# Variants of a two-helix minibinder against a Streptomycetaceae helix-turn-helix protein

The starting design was a 63-residue minibinder that laid both its helices across a largely hydrophobic face of a helix-turn-helix protein from Streptomycetaceae. All structures and changes in binding described here were predicted, not measured.

Target: MGAWDDLGMPRSSNDQPPSFYVIDGAWPHAVLAADAPVSAYYGQHLARNLERAMTSTGHTLRSLGEVTGLTHSTISRVVNGKVMPDLGTLARLEAAFGFQLWPGPAALPPQSPQV

Starting binder: MSDPERRKIAMEKFVDRKLRQGEEFLEENGDKLSKEEIEAILRLMDKFVQDLEQLLEEERKKQ

Computed backbone of the complex, before any changes:
């Protein structure tokens, strides 16, 4: 708990890294807080898609870093929900795979119980 | 504010921010990017708008 303690930085914004909002289970398949920001839900589903893409193509963090020009640390932070990637990072990843990683609005939780 | 309205506003702000980020990124880095990277950025910018439209349609269908 405590956004200040978790990040070690004072911030004027309330947004935290996507994995900060985990309330149960293991990232990236964990349950996030219902009031988590849009960026957290998108970050979670992006991490799932990236993980699946790496598995299906046989990429490691290192080999993907070599192809994309990103550091393996940057890719690791995206996979682990420690950052919501900027557009350049996301574009490089998608270009490297040749398919989309960005999830659709299905990444966002349902509003309320169905009736 | 209702949950669907809160979600709509949050998504609108998210998409606006991402579109601005895309424009700035292309202005700053466009001549350093491969064709694939440029196409991915343009597709992502278009995709963000489409995601907002899909969310609005799905909310209407559920209500």
């Amino acid at each position: 708990m405590g956004a200040w303690d978790d990040l070690g930085m004072p911030r004027s914004s309330n947004d935290q890294p996507p994995s900060f909002y985990v309330i149960d289970g293991a990232w990236p398949h964990a349950v996030l807080a219902a009031d988590a920001p849009v960026s957290a839900y998108y970050g979670q589903h992006l991490a799932r898609n990236l993980e699946r893409a790496m598995t299906s193509t046989g990429h490691t963090l290192r080999s993907l870093g070599e192809v994309t020009g990103l550091t393996h640390s940057t890719i690791s932070r995206v996979v682990n929900g420690k950052v919501m990637p900027d557009l350049g990072t996301l574009a490089r990843l998608e270009a490297a795979f040749g398919f989309q990683l960005w999830p659709g609005p299905a990444a966002l939780p349902p509003q309320s119980p169905q009736v | 504010m209702s949950d669907p309205e809160r979600r709509k506003i949050a998504m609108e702000k998210f998409v606006d921010r991402k579109l601005r980020q895309g424009e700035e990124f292309l202005e700053e880095n466009g001549d350093k990017l491969s064709k694939e990277e440029i196409e991915a950025i343009l597709r992502l910018m278009d995709k963000f708008v489409q995601d907002l439209e899909q969310l609005l349609e799905e909310e209407r269908k559920k209500q």

On binder helix 1, F14 sat among target V38, S39, Y42, M84 and W102. On helix 2, I41, L44, M45 and F48 covered target L87, L90, A91 and W102. At the edges, binder E37 formed a salt bridge with target R92, and binder D51 hydrogen-bonded to target W102.

Every swap was made in the binder, and each round was compared with the parent, the best design up to then.

## Round 1: I41V

I41, on helix 2, rested against target A91. With valine there, the design was far superior by the score and became the parent. V41 touched target L87 as well as A91, binder Q21 gained a hydrogen bond to the L87 backbone, and binder F25 reached target R92. The smaller side chain probably let the helices settle closer.

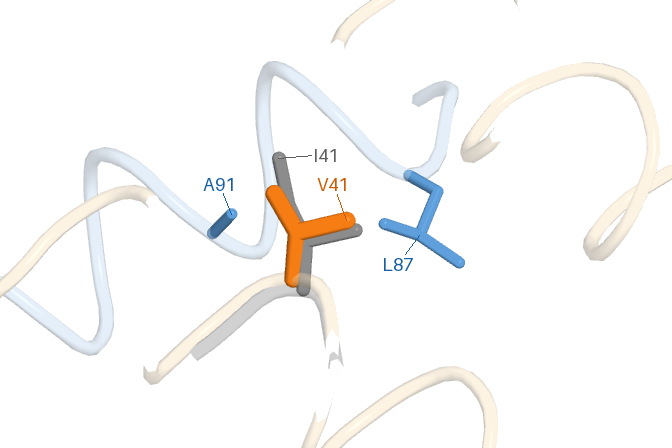
I41V beside target L87 and A91, with the old side chain gray, the new one orange and target residues blue. Here and below, any dashes link polar atoms that lie close in one sampled model; the text follows the consensus of the predictions, so the two can differ.

## Round 2: Q21L

Q21, on helix 1, lay against target D86 and hydrogen-bonded to the L87 backbone. Leucine proved far inferior by the score. The binder could not be placed reliably, perhaps because leucine cannot replace the amide's hydrogen bond.

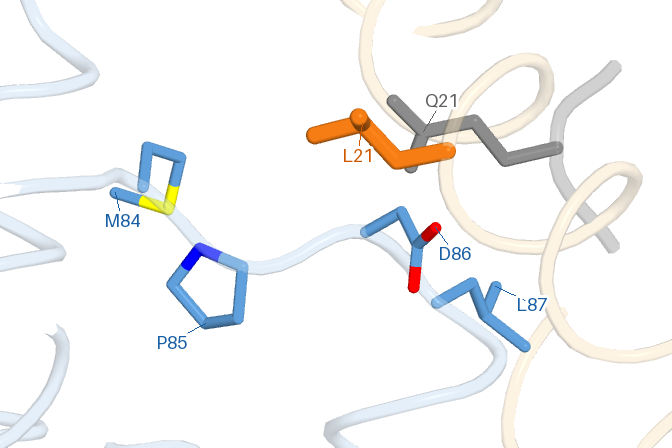
Q21L laid onto the parent's pose, near target M84, P85, D86 and L87.

## Round 3: F14L and V41M

F14 contacted target V38, S39, Y42 and W102, while V41 touched target L87 and A91. The pair was far inferior by the score, and no dependable binding arrangement emerged. Losing the ring, crowding position 41, or both could have been responsible.

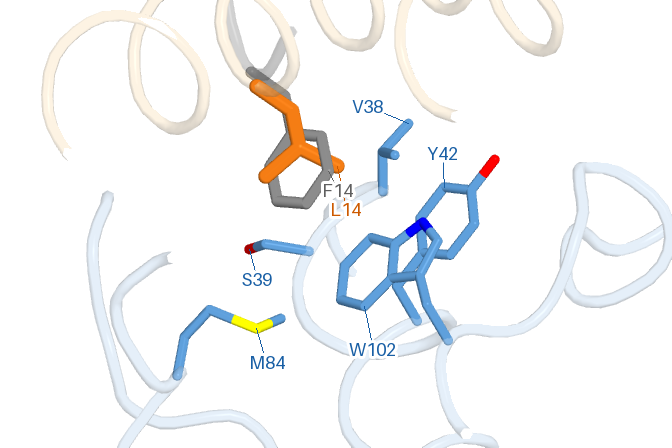
F14L among target V38, S39, Y42, M84 and W102.

## Round 4: F14R, K18W and A40H

F14 lay against target Y42 and W102, K18 touched target M84 and hydrogen-bonded to the P85 backbone, and A40 met target A91. By the score, this variant was far inferior, and its placement was uncertain. Charge in a greasy pocket and added bulk were both plausible causes.

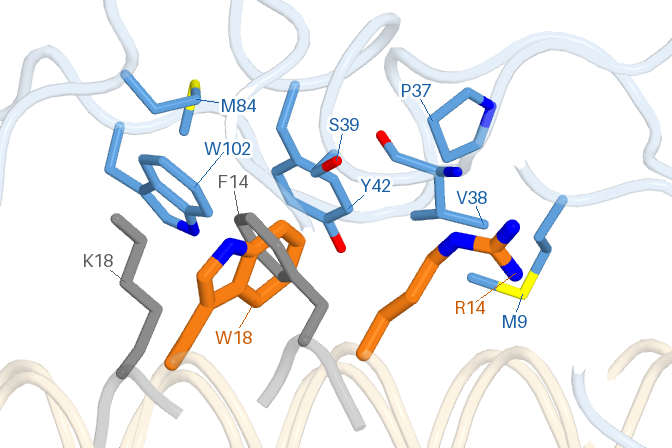
K18W and F14R near target V38, Y42, M84 and W102.

## Round 5: F14V

This swap changed only F14, in its pocket beside target V38, S39, Y42 and W102. The result was far inferior by the score, with no convincing fit to the target. Valine was probably too short to fill the space the ring had occupied.

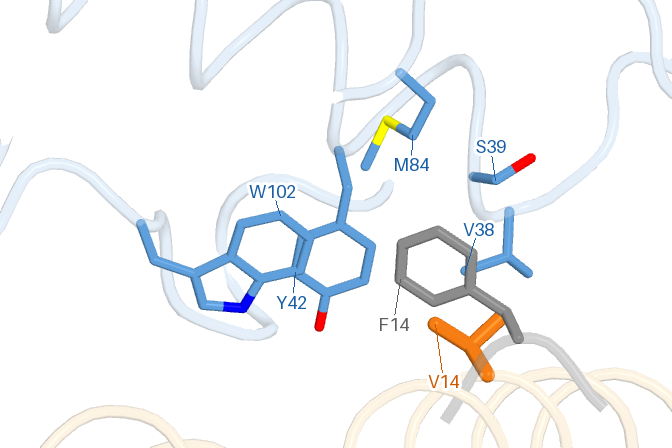
F14V among target V38, S39, Y42, M84 and W102.

## Round 6: G22V and L44M

G22 grazed target L87 from helix 1, and L44 nestled among target L87, L90, A91, E94 and W102. These swaps left the design far inferior by the score. No reliable complex was predicted; valine may have lacked room, or methionine may have fitted the central patch poorly.

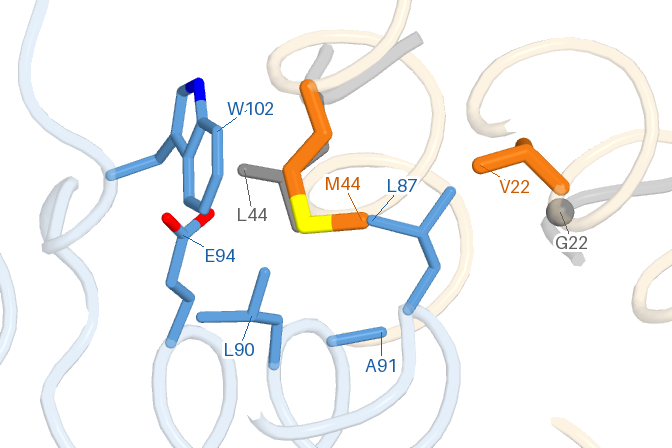
L44M and G22V with target L87, L90, A91, E94 and W102.

## Round 7: R7E, K18M and K47R

R7 hydrogen-bonded to the target P109 backbone and touched Q111, K18 engaged target M84 and P85, and K47 brushed the loop around target W102. The combination ranked far inferior by the score. The binder shifted, bringing E7 to target V38, M18 to L87 and R47 to Q100, while binder F14 lost target V38 and Y42. That displacement likely mattered, though no single swap could be blamed.

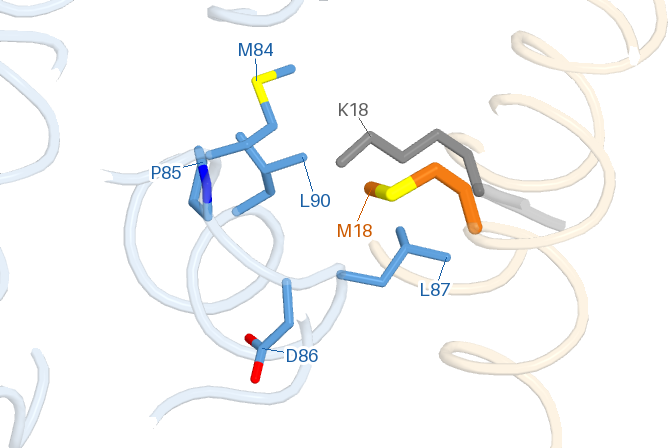
K18M near target M84, P85, D86, L87 and L90.

## Round 8: E37Q

E37, on helix 2, formed a salt bridge with target R92. Its neutral counterpart was far inferior by the score. Q37 only skimmed target T68, A91, R92 and A95. Since the side chains are similar in size, the missing charge was the likely cause.

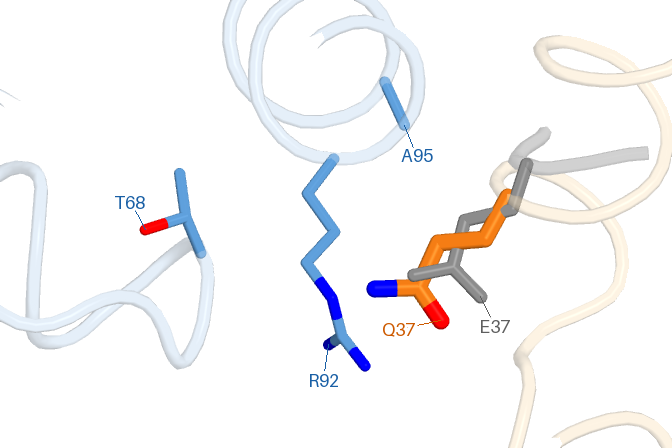
E37Q beside target T68, R92 and A95.

## Round 9: E58D

E58, late in helix 2, had no lasting contact with the target. The swap was about level by the score, and the parent stayed. D58 also remained clear of the target, which probably explained the indifference.

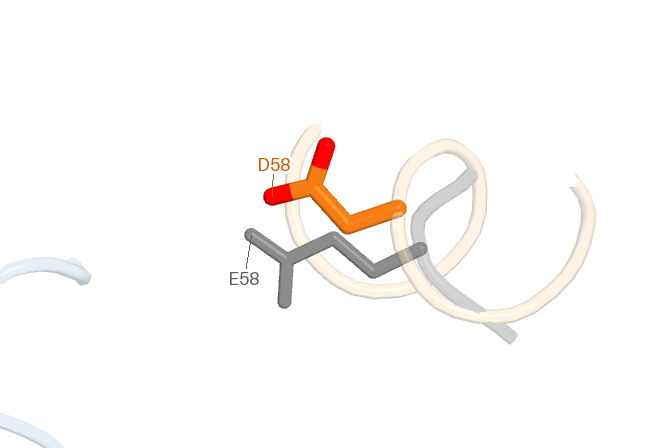
E58D, with no target residue close enough to draw.

## Round 10: R43Q, M45V and F48I

R43 lightly touched target E94 and Q100, M45 grazed target L87, and F48 pressed on target L87 and W102. Together the swaps were far inferior by the score and gave no trustworthy pose. Shrinking neighbouring side chains may have hollowed out the binding face of helix 2.

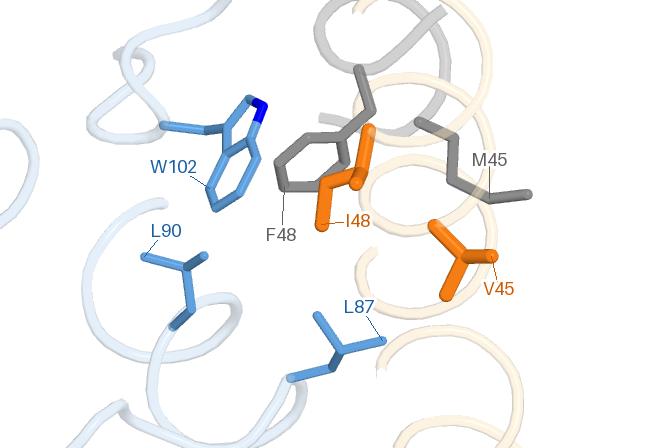
F48I and M45V with target L87, L90 and W102.

## Round 11: A10D

A10, on helix 1, just reached target V38. Aspartate was superior by the score and was carried forward. D10 lay against target P37 and V38 and hydrogen-bonded to the V38 backbone, while binder M11 also gained V38. A carboxylate suits an exposed backbone NH, which apparently outweighed the like charge of nearby target D15.

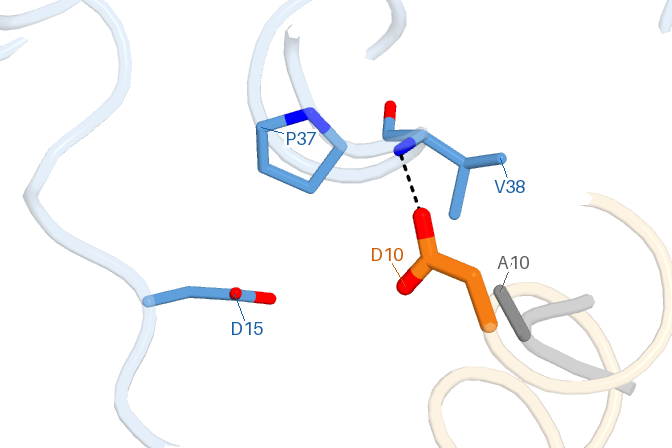
A10D near target D15, P37 and V38.

## Round 12: V41K

V41 sat against target L87 and A91. By the score, lysine was far inferior. The binder had no well-defined position, probably because a long, charged side chain did not suit this tight, nonpolar spot.

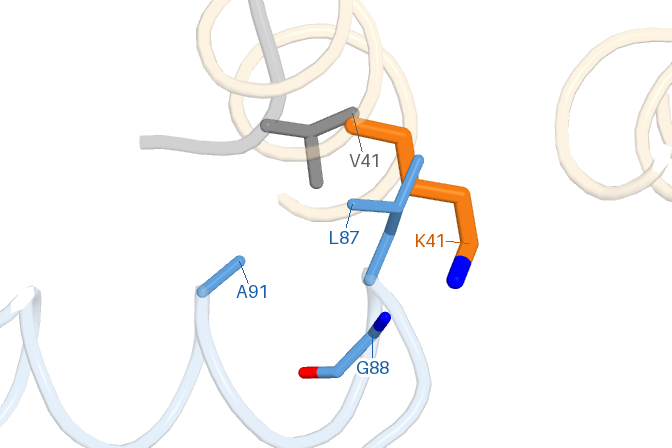
V41K beside target L87, G88 and A91.

## Round 13: R43K

In this parent, R43 formed a salt bridge with target E94 and touched Q100. The swap came out far inferior by the score. K43 held no steady contact, binder L44 lost target E94, and binder F25 lost target R92. Arginine's reach and broad guanidinium group seemed to matter beyond charge alone.

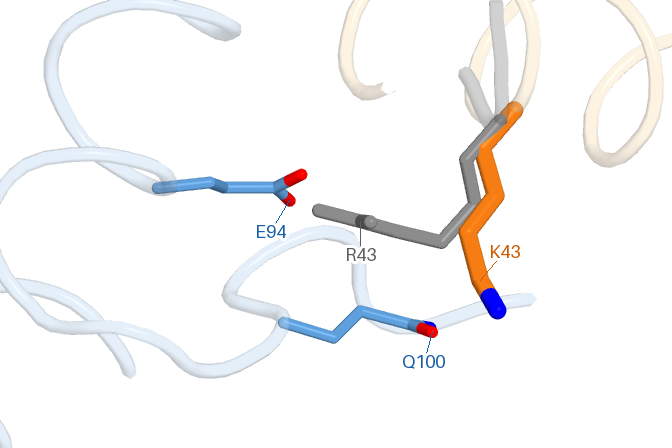
R43K near target E94 and Q100.

## Round 14: F25S, R43L and L44M

F25 covered target G88 and R92, R43 paired with target E94, and L44 filled the central patch. This set was far inferior by the score. S25 and L43 disengaged, M44 kept only target L90 and W102, and binder Q21 lost its hydrogen bond. A new salt bridge from binder K47 to target E94 apparently could not offset the combined losses.

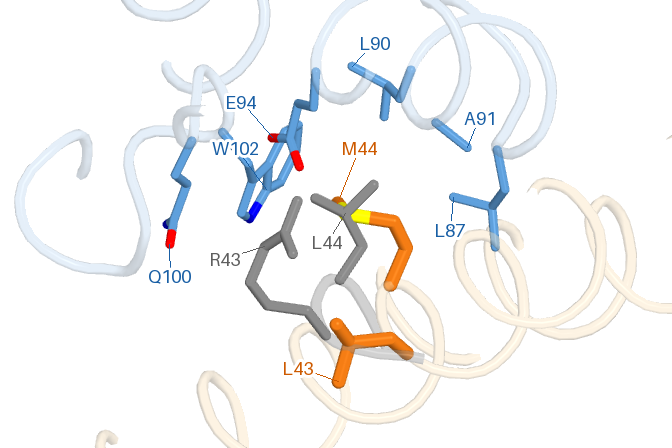
L44M and R43L with target L87, L90, A91, E94, Q100 and W102.

## Round 15: K18V

K18 ran along target M84 and hydrogen-bonded to the P85 backbone. Valine made the design far inferior by the score. V18 touched target L87 instead, and the salt bridge from binder R43 to target E94 disappeared. The side chain was probably too short to reach the M84 loop.

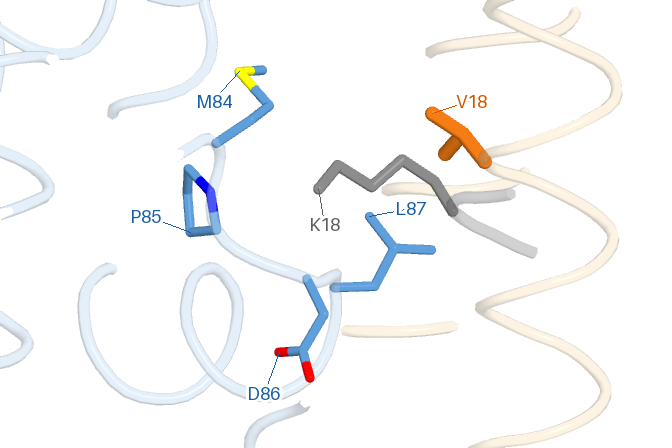
K18V near target M84, P85, D86 and L87.

## Round 16: V41T and E59L

V41 contacted target L87 and A91, whereas E59 had no steady partner. Superior by the score, this variant became the parent. T41 kept target L87, binder M45 settled against that residue too, and L59 grazed target Q111. Threonine preserves valine's compact, branched shape, but the contacts did not reveal which swap helped.

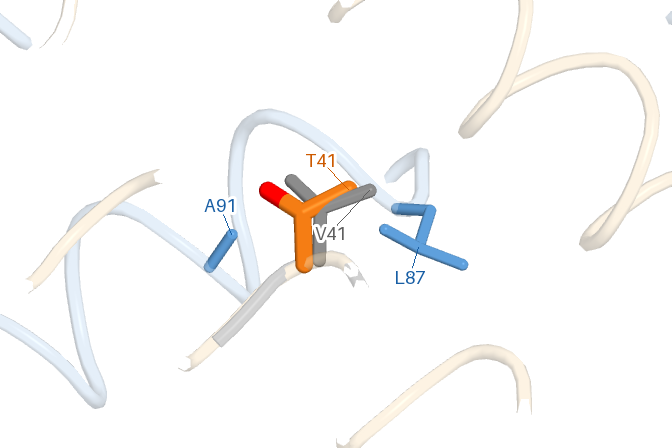
V41T beside target L87 and A91.

## Round 17: K47A, F48V and L55F

K47 brushed target W102, G104 and P105, F48 leaned on target L87 and W102, and L55 made no consistent contact. The variant was superior by the score, and all three swaps were kept. A47 and V48 both met target W102, and F55 reached target L108. Binder D51 gained a hydrogen bond to target Y42, and binder R7 switched from the target P109 backbone to that of A34. Smaller side chains around W102 may have allowed closer seating while the new ring extended the interface, but no swap was tested alone.

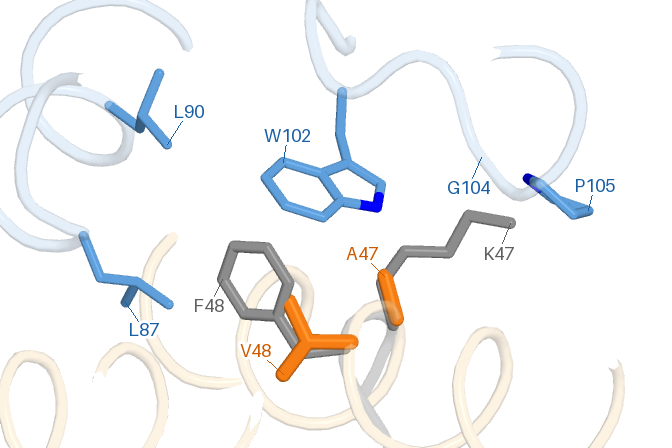
F48V and K47A with target L87, L90, W102, G104 and P105.

## Round 18: R6K and K18M

R6 had no stable target contact, while K18 still engaged target M84 and the P85 backbone. The design was essentially unchanged by the score, so the parent was retained. K6 stayed free, M18 lay against target M84, L87 and W102, and binder F55 lost target L108. Methionine's added packing may have compensated for the lost hydrogen bond.

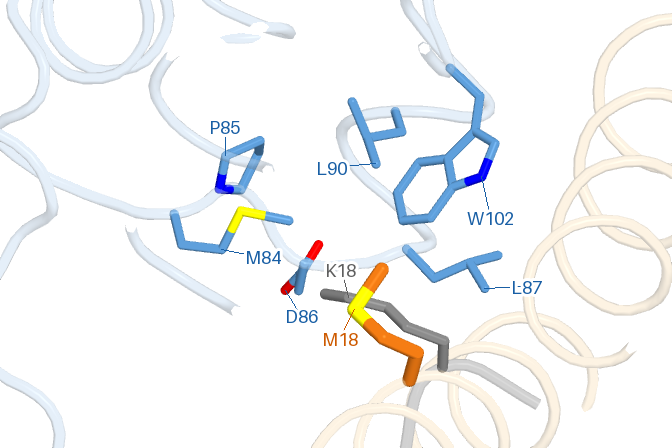
K18M near target M84, P85, L87 and W102.

## The best design

The round 17 variant ranked highest, far superior to the start by the score, with a confidently predicted interface. It carried A10D, I41T, K47A, F48V, L55F and E59L.

Final binder: MSDPERRKIDMEKFVDRKLRQGEEFLEENGDKLSKEEIEATLRLMDAVVQDLEQFLEELRKKQ

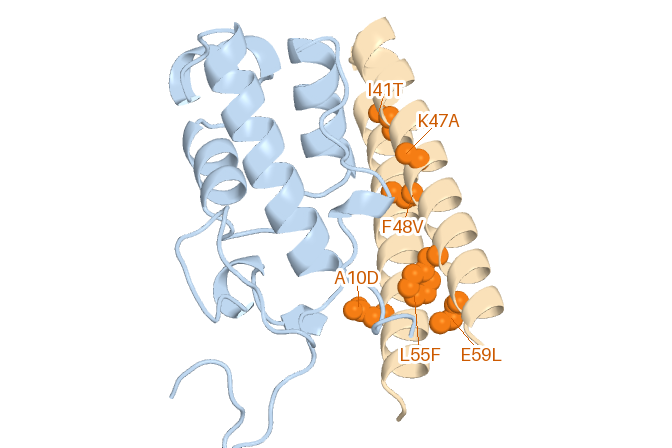
The final complex, with the target pale blue, the binder pale orange and side chains that differ from the start as orange spheres.

## What this target wants from a binder

The predictions favored a hydrophobic core, with an aromatic ring at binder position 14 against target Y42 and W102, and a compact valine or threonine at 41 beside target L87. Binder L44 stayed central, though it was only replaced alongside other swaps. Small residues at 47 and 48 with phenylalanine at 55 were favored as a set.

Around that core, they favored binder D10 and Q21 for hydrogen bonds to the target backbone, E37 opposite target R92, and a long side chain at 18 reaching target M84. Arginine was preferred to lysine at 43, although its salt bridge was not a steady feature of the final interface.

The changes to avoid, by these predictions, were shrinking binder F14 or K18, putting a long or charged residue at 41, and removing the polar groups of Q21 or the charge of E37.